# Reshaping a helical minibinder, swap by swap

The starting design was a 65-residue minibinder that laid two helices against UPF0102 protein ENK61_08870 from Pseudomonadota.

Target sequence: MSRLPKNTRQQAERKGRWAENFAVWFLRFQLFTILARRVKTPGGEIDIVARRGDLIVFVEVKMRQQKSAMEDALSSVNKRRIIAAANYFLAANPKLFHKPLRFDVIFLAPRAWPTHLKGAFETP

Starting binder: MARRRKTPEERARERRLHEVGMKLLGKAFEIMNDKVEDDGDDPEAEEELERLEAEYDEAYDEVQQ

Computed backbone of the complex, before any changes:
Amino acid sequence: MSRLPKNTRQQAERKGRWAENFAVWFLRFQLFTILARRVKTPGGEIDIVARRGDLIVFVEVKMRQQKSAMEDALSSVNKRRIIAAANYFLAANPKLFHKPLRFDVIFLAPRAWPTHLKGAFETP
Amino acid sequence: MARRRKTPEERARERRLHEVGMKLLGKAFEIMNDKVEDDGDDPEAEEELERLEAEYDEAYDEVQQ
Repeated sequence: MSRLPKNTRQQAERKGRWAENFAVWFLRFQLFTILARRVKTPGGEIDIVARRGDLIVFVEVKMRQQKSAMEDALSSVNKRRIIAAANYFLAANPKLFHKPLRFDVIFLAPRAWPTHLKGAFETP
Repeated sequence: MARRRKTPEERARERRLHEVGMKLLGKAFEIMNDKVEDDGDDPEAEEELERLEAEYDEAYDEVQQ
């Protein structure tokens, strides 16, 4: 059994950071205002919280080595964790409480244009 | 409620914001691809991205005026 190189974990972390950085700029060019990044809550971490007009959007960023992995990556989204984290965020930011909400996913892969799935899921 | 016509100066600021944004997005995409494909480490490109980020923020503030 071969072991992965020791720098593979650091490599994965750097790739995740750059995927999130890219997603932030991708959103800003669509005229979203970035309200927060990597928000830690008791319900989990929110990758990006953004706003466009009155709409508050919670964005999950998924990155894979190939675009062909998109369906598996999207199916792996933990909707309940993200919704729970969003509820904690809203409780800490009461001025946002009554605004419309949306949950988006941005899928990234090298050499492929991003897939921005707006309204990827809804709260029950 | 009524639409306001943009002045030439407002349009110029928006064009600059768009131009800087496209450079920034292109550089960010390049760095992401290099990190993913080659585990590339390019400090020069990362510094350029930081400069573009600052330039974008400045341009954005000018549009907000």

The target offered a helix rich in aromatic residues: W18, F22, W25, F26 and F29. The binder's first helix covered much of this stripe with L25, F29 and M32, while its N33 and E37 reached the target loop at P110 and R111. The second helix ran alongside, meeting target W18, W25 and R28.

All structures and effects on binding here are a prediction model's presumably reasonable guesses, and none was measured. In each step a script made swaps in the best design so far, called the parent.

## 1. G21I

Binder G21, in the first helix, only grazed target F29. Isoleucine gave a predicted loss. The variant could not be placed reliably on the target, so no contacts explained the result.

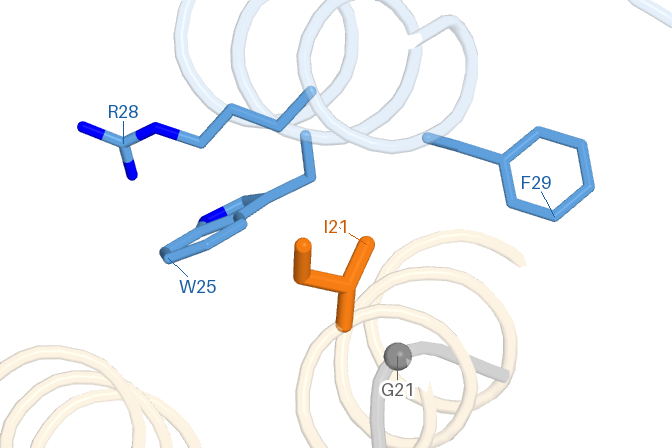
G21I near target W25, R28 and F29, with the old side chain gray, the new one orange and target residues blue. The close-ups each come from a single predicted structure, whose polar contacts are dashed; only those that persist from model to model count as bonds in the text.

## 2. L49D

On the binder's second helix, L49 rested against target W18. Aspartate was expected to hurt, and no dependable pose emerged. A short, charged side chain was probably poor cover for an indole ring.

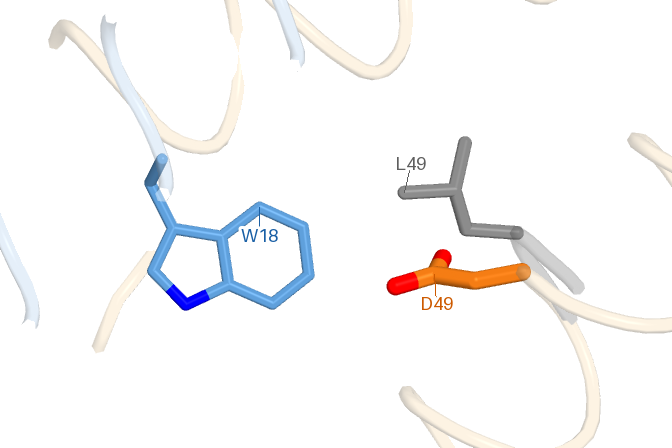
L49D laid onto the parent's pose, beside target W18.

## 3. A28D + V36I + L49H

Binder A28 brushed target F22, and L49 touched W18. Binder V36 lay against target M63 and P110, with a backbone hydrogen bond to K15. Together the swaps brought a large predicted loss. Placing an acid beside F22 may have been costly, but the pose was uncertain and no swap could be singled out.

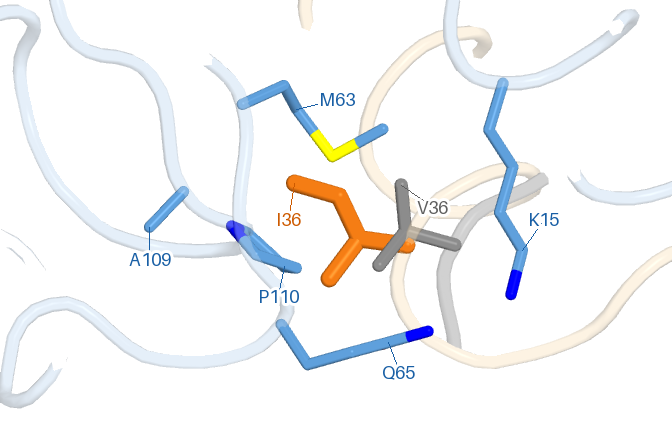
V36I laid onto the parent's pose, near target K15, M63 and P110.

## 4. E46Q

Binder E46 leaned on target W18 from the second helix. Its neutral counterpart left predicted binding about the same. Q46 only skimmed the ring, while binder E37 lost contact with target P110 and D39 lost its salt bridge to R14. Those contacts apparently mattered little in this parent.

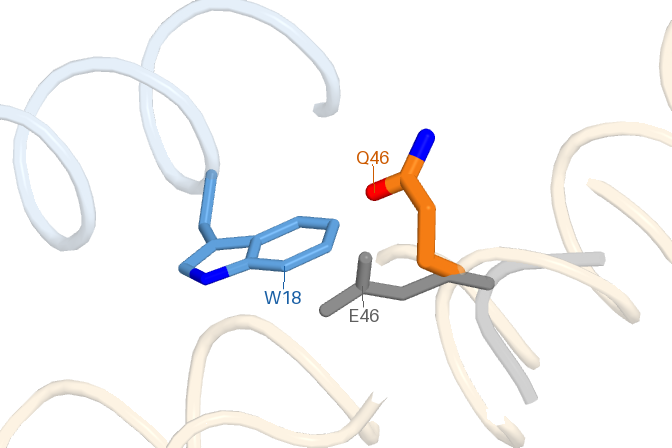
E46Q beside target W18.

## 5. K35R

Late in the first helix, binder K35 lay across target W18. The change to arginine was a predicted loss, with no trustworthy pose. The charge was unchanged, so the broader tip may have fitted poorly near target R14 and K15.

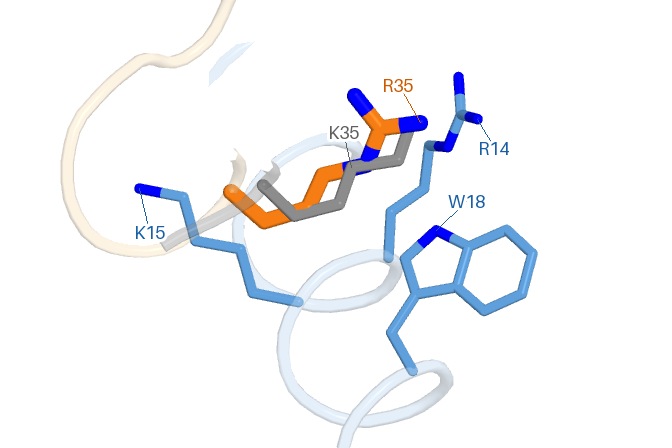
K35R with target R14, K15 and W18.

## 6. D39A

From the binder's connecting loop, D39 touched target Q11 and formed a salt bridge with R14. Alanine made little predicted difference. It held no steady target contact, which again suggested that this bridge was dispensable.

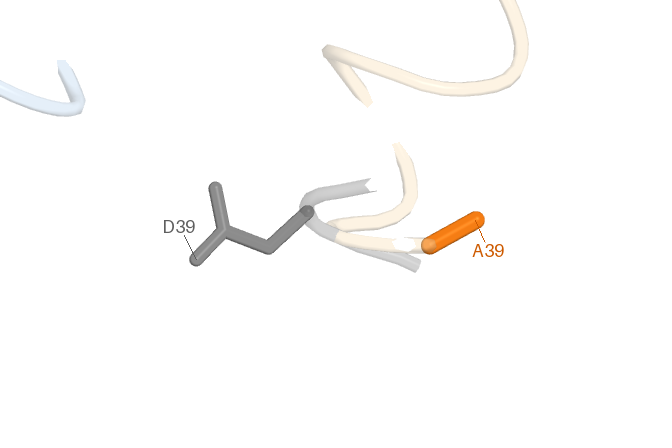
D39A with the old binder laid onto the new pose and no target residue close enough to draw.

## 7. N33E

Binder N33 sat against target P110 and hydrogen-bonded to the backbone of R111. Glutamate was expected to weaken binding. The pose was unresolved, but a longer side chain that cannot donate a hydrogen bond plausibly broke that backbone link.

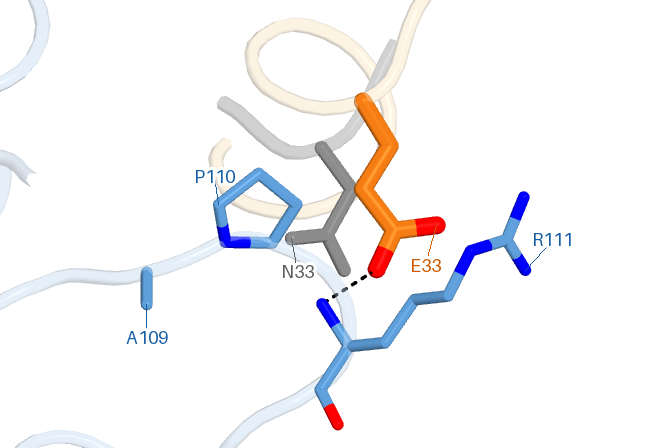
N33E beside target A109, P110 and R111.

## 8. I31V

Binder I31 was another neighbour of target W18. Trimming it to valine was neutral in the prediction. V31 still reached the ring, although binder L49 no longer did, so the smaller branched side chain seemed sufficient. The parent kept isoleucine.

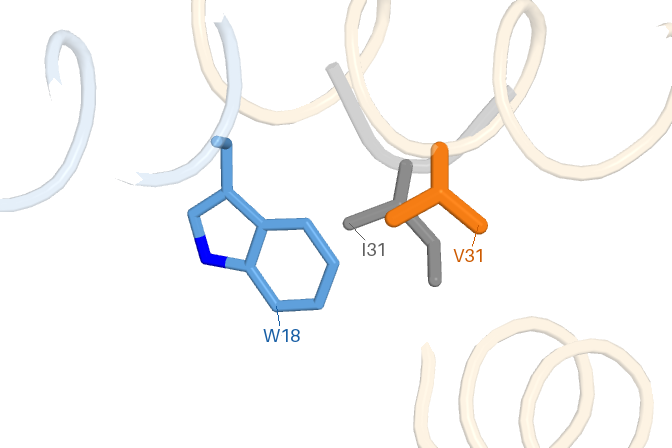
I31V against target W18.

## 9. L25F + F29M + E53N

Binder L25 nestled among target F22, W25, F26, F29 and W113. The binder's own F29 touched target F22, R111 and A112, and its E53 hydrogen-bonded to W25. A large predicted loss followed. Without a reliable pose, the damage could not be divided among the swaps.

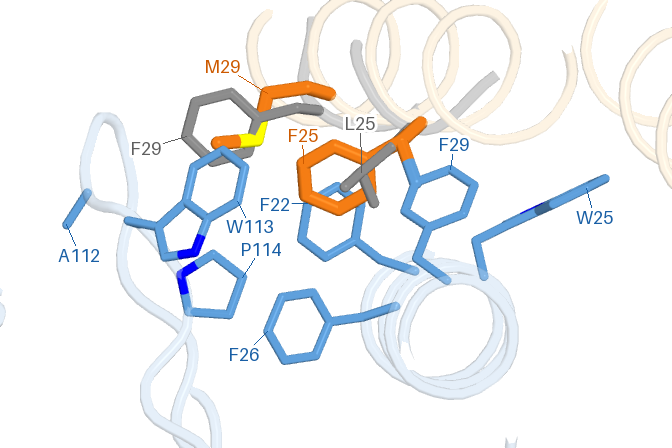
L25F and F29M among target F22, W25, F26, F29 and W113.

## 10. L25F

This step changed only binder L25, in its aromatic pocket on the target. Phenylalanine was expected to hurt badly and gave no credible pose. The pocket probably lacked room for a rigid ring, and this swap alone could have accounted for the previous result.

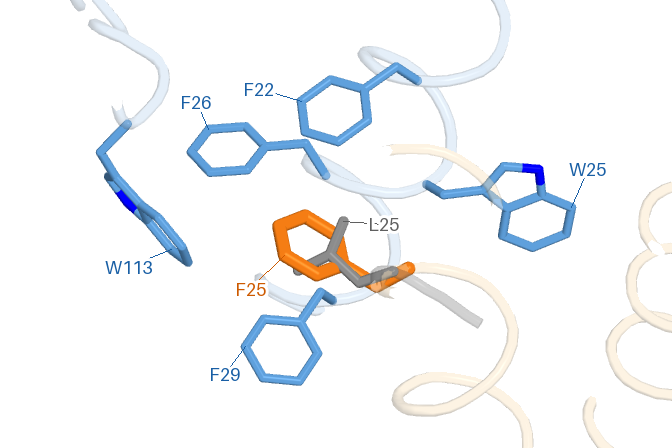
L25F among target F22, W25, F26, F29 and W113.

## 11. L49Y

Binder L49 had contacted only target W18. Tyrosine produced a large predicted gain and was carried into the new parent. Y49 touched both W18 and N21 and hydrogen-bonded to W25, suggesting that a ring tipped with a hydroxyl could span the two tryptophans.

Other contacts shifted too. Binder A28 reached target N21, M32 reached W18, and D39 traded R14 for K15. Binder E53 stopped resting on target W25, and D57 lost its salt bridge to R28.

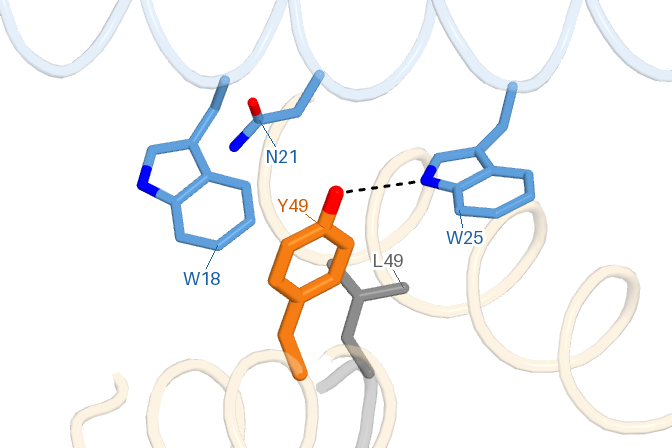
L49Y with target W18, N21 and W25.

## 12. K35H

In the new parent, binder K35 lay on target W18, close to the like charge of R14. Histidine came with a steep predicted loss. It still touched W18, but the bridge from binder D39 to target K15 vanished. That change hardly explained so large an effect.

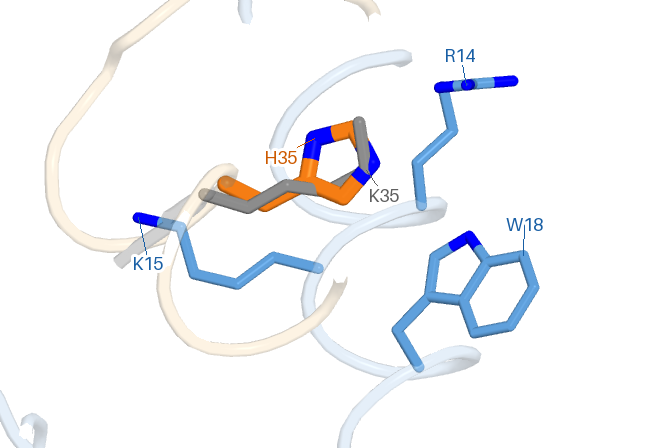
K35H near target R14, K15 and W18.

## 13. E46M

Binder E46 now formed a salt bridge with target R14 as well as touching W18. Methionine was expected to do considerable harm. No firm pose was found, though losing the charge pair was a plausible cause.

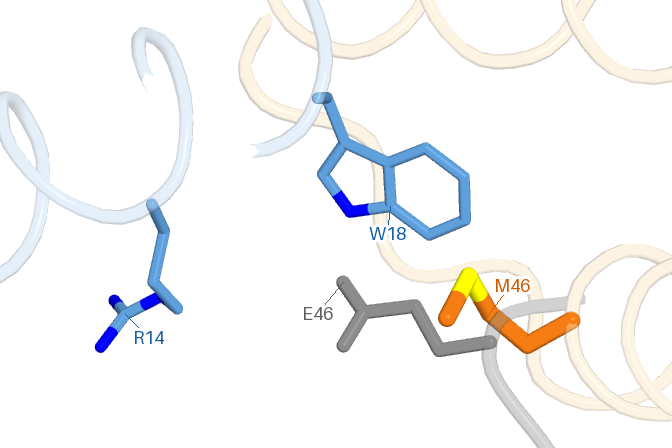
E46M beside target R14 and W18.

## 14. Y49W

Binder Y49 linked target W18, N21 and W25. With tryptophan, predicted binding fell sharply and the placement became uncertain. The site seemed to favor tyrosine's shape and hydroxyl over aromatic bulk alone.

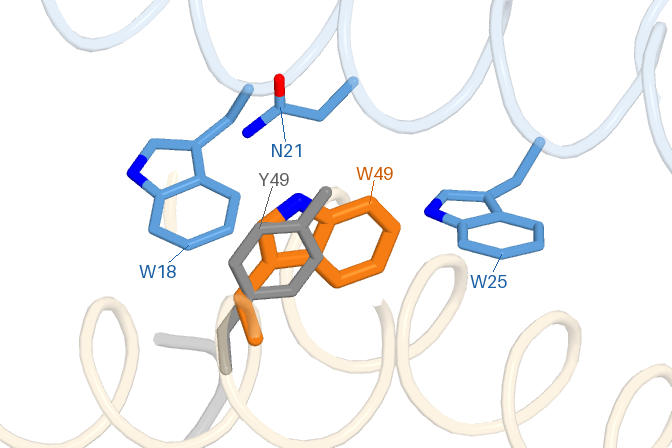
Y49W with target W18, N21 and W25.

## 15. A28M

Binder A28 was tucked against target N21 and F22. Methionine meant a large predicted loss and no settled pose. There was probably too little space between the helices for a long side chain.

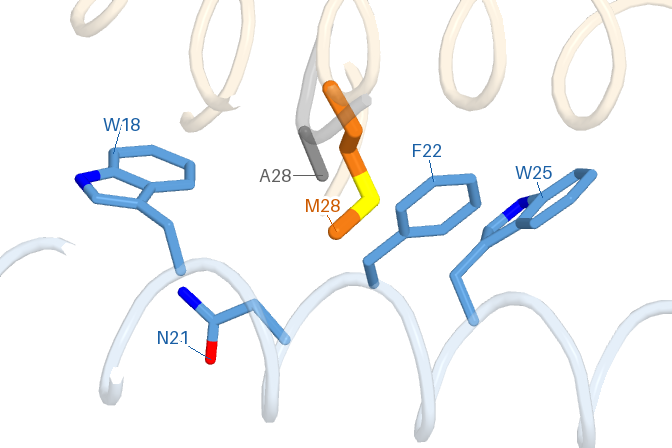
A28M among target W18, N21, F22 and W25.

## 16. E46Y

This swap returned to binder E46, the partner of target R14 and W18. Tyrosine was expected to hurt greatly, and its contacts could not be read reliably. Like methionine, it removed the charge and added hydrophobic bulk. Glutamine had been tolerated, but in a parent without this salt bridge.

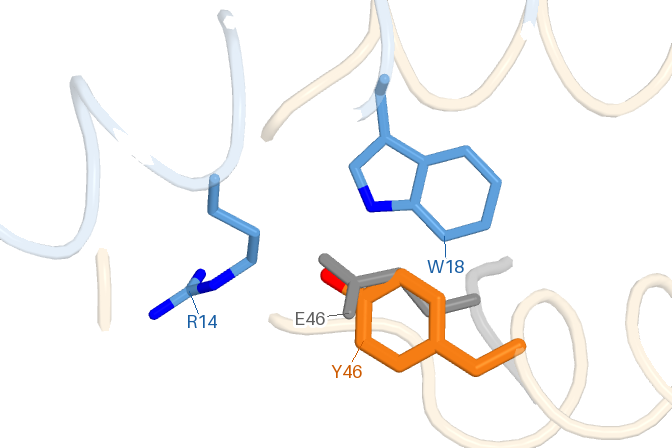
E46Y beside target R14 and W18.

## 17. G21I

Binder G21 now made glancing contact with target W25 and F29. Isoleucine yielded a predicted gain and joined the parent. I21 pressed against target W25, R28 and F29, and binder Y56 gained contact with R28. Binder A28, V36 and D39 lost contacts with target N21, Q65 and K15, respectively.

The same swap had been a predicted loss in step 1. Y49 was the only sequence difference, so it may have settled the binder into a position where isoleucine could fill a gap.

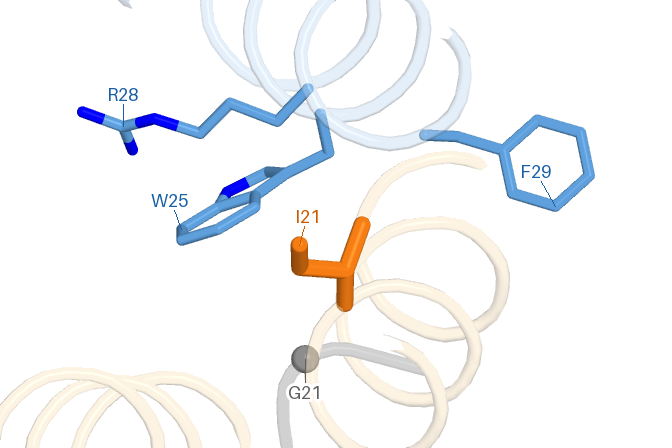
G21I with target W25, R28 and F29.

## 18. H18Y + A28S + M32F

Binder H18 touched target F29, A28 touched F22, and M32 sat among W18, A19, F22, M63 and L108. The combination was expected to help, and all three swaps were kept.

Y18 hydrogen-bonded to the backbone of target F29 and rested on F29 and L31. S28 stayed against F22, while F32 kept methionine's neighbours and added A109. Binder D39 also regained its bridge to target K15. Broader coverage by the two rings was a likely reason, but no swap was tested alone.

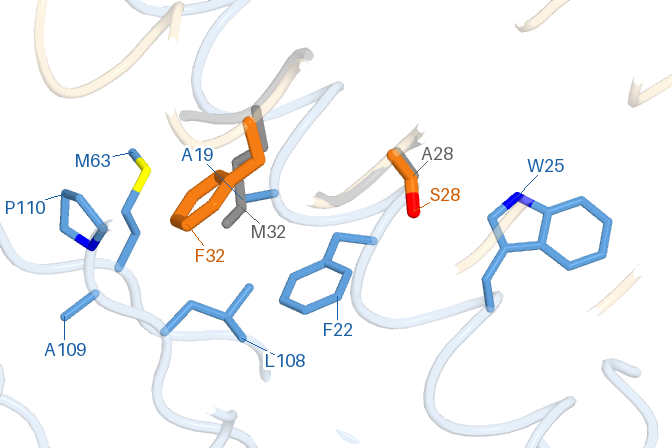
M32F and A28S near target A19, F22, M63, L108 and A109.

## 19. K35E

Binder K35 still lay on target W18 near the positive R14. Reversing its charge left predicted binding essentially level, so the parent stood. E35 kept the W18 contact and formed a salt bridge with R14, which perhaps added little because water competes for exposed charges.

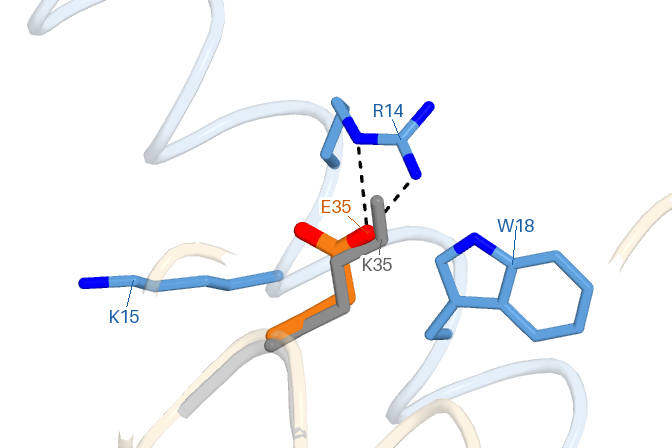
K35E with target R14, K15 and W18.

## What this target wants

The best design came from step 18 and carried H18Y + G21I + A28S + M32F + L49Y, a large predicted gain over the start.

Final binder: MARRRKTPEERARERRLYEVIMKLLGKSFEIFNDKVEDDGDDPEAEEEYERLEAEYDEAYDEVQQ

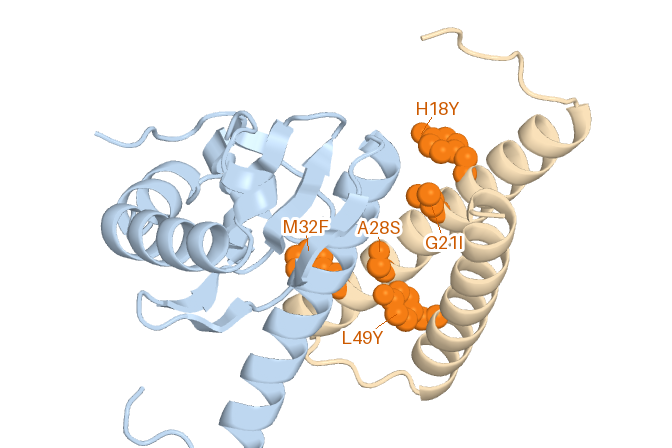
The final complex, with the target pale blue, the binder pale orange and side chains that differ from the start as orange spheres.

The predictions favored closely fitted cover for the target's aromatic stripe. Tyrosine at binder position 49, spanning target W18 and W25, gave the clearest gain. With it present, isoleucine suited position 21. Leucine fitted the pocket at 25, and aromatic rings at 18 and 32 were favored as a set with a small serine at 28. Position 31 accepted isoleucine or valine.

Around that core, the predictions favored asparagine at 33 for the target's R111 backbone and, once Y49 was present, glutamate at 46 for R14. Position 35 accepted lysine or glutamate better than arginine or histidine. Binder F29, V36, E37 and Y56 also lined the final interface but were never changed alone.

The swaps to avoid, by these predictions, were added bulk at 25, a long side chain at 28, glutamate at 33, hydrophobic replacements at 46, and aspartate or tryptophan at 49. An extra salt bridge did not guarantee a predicted gain, and a swap's value could reverse when the parent changed.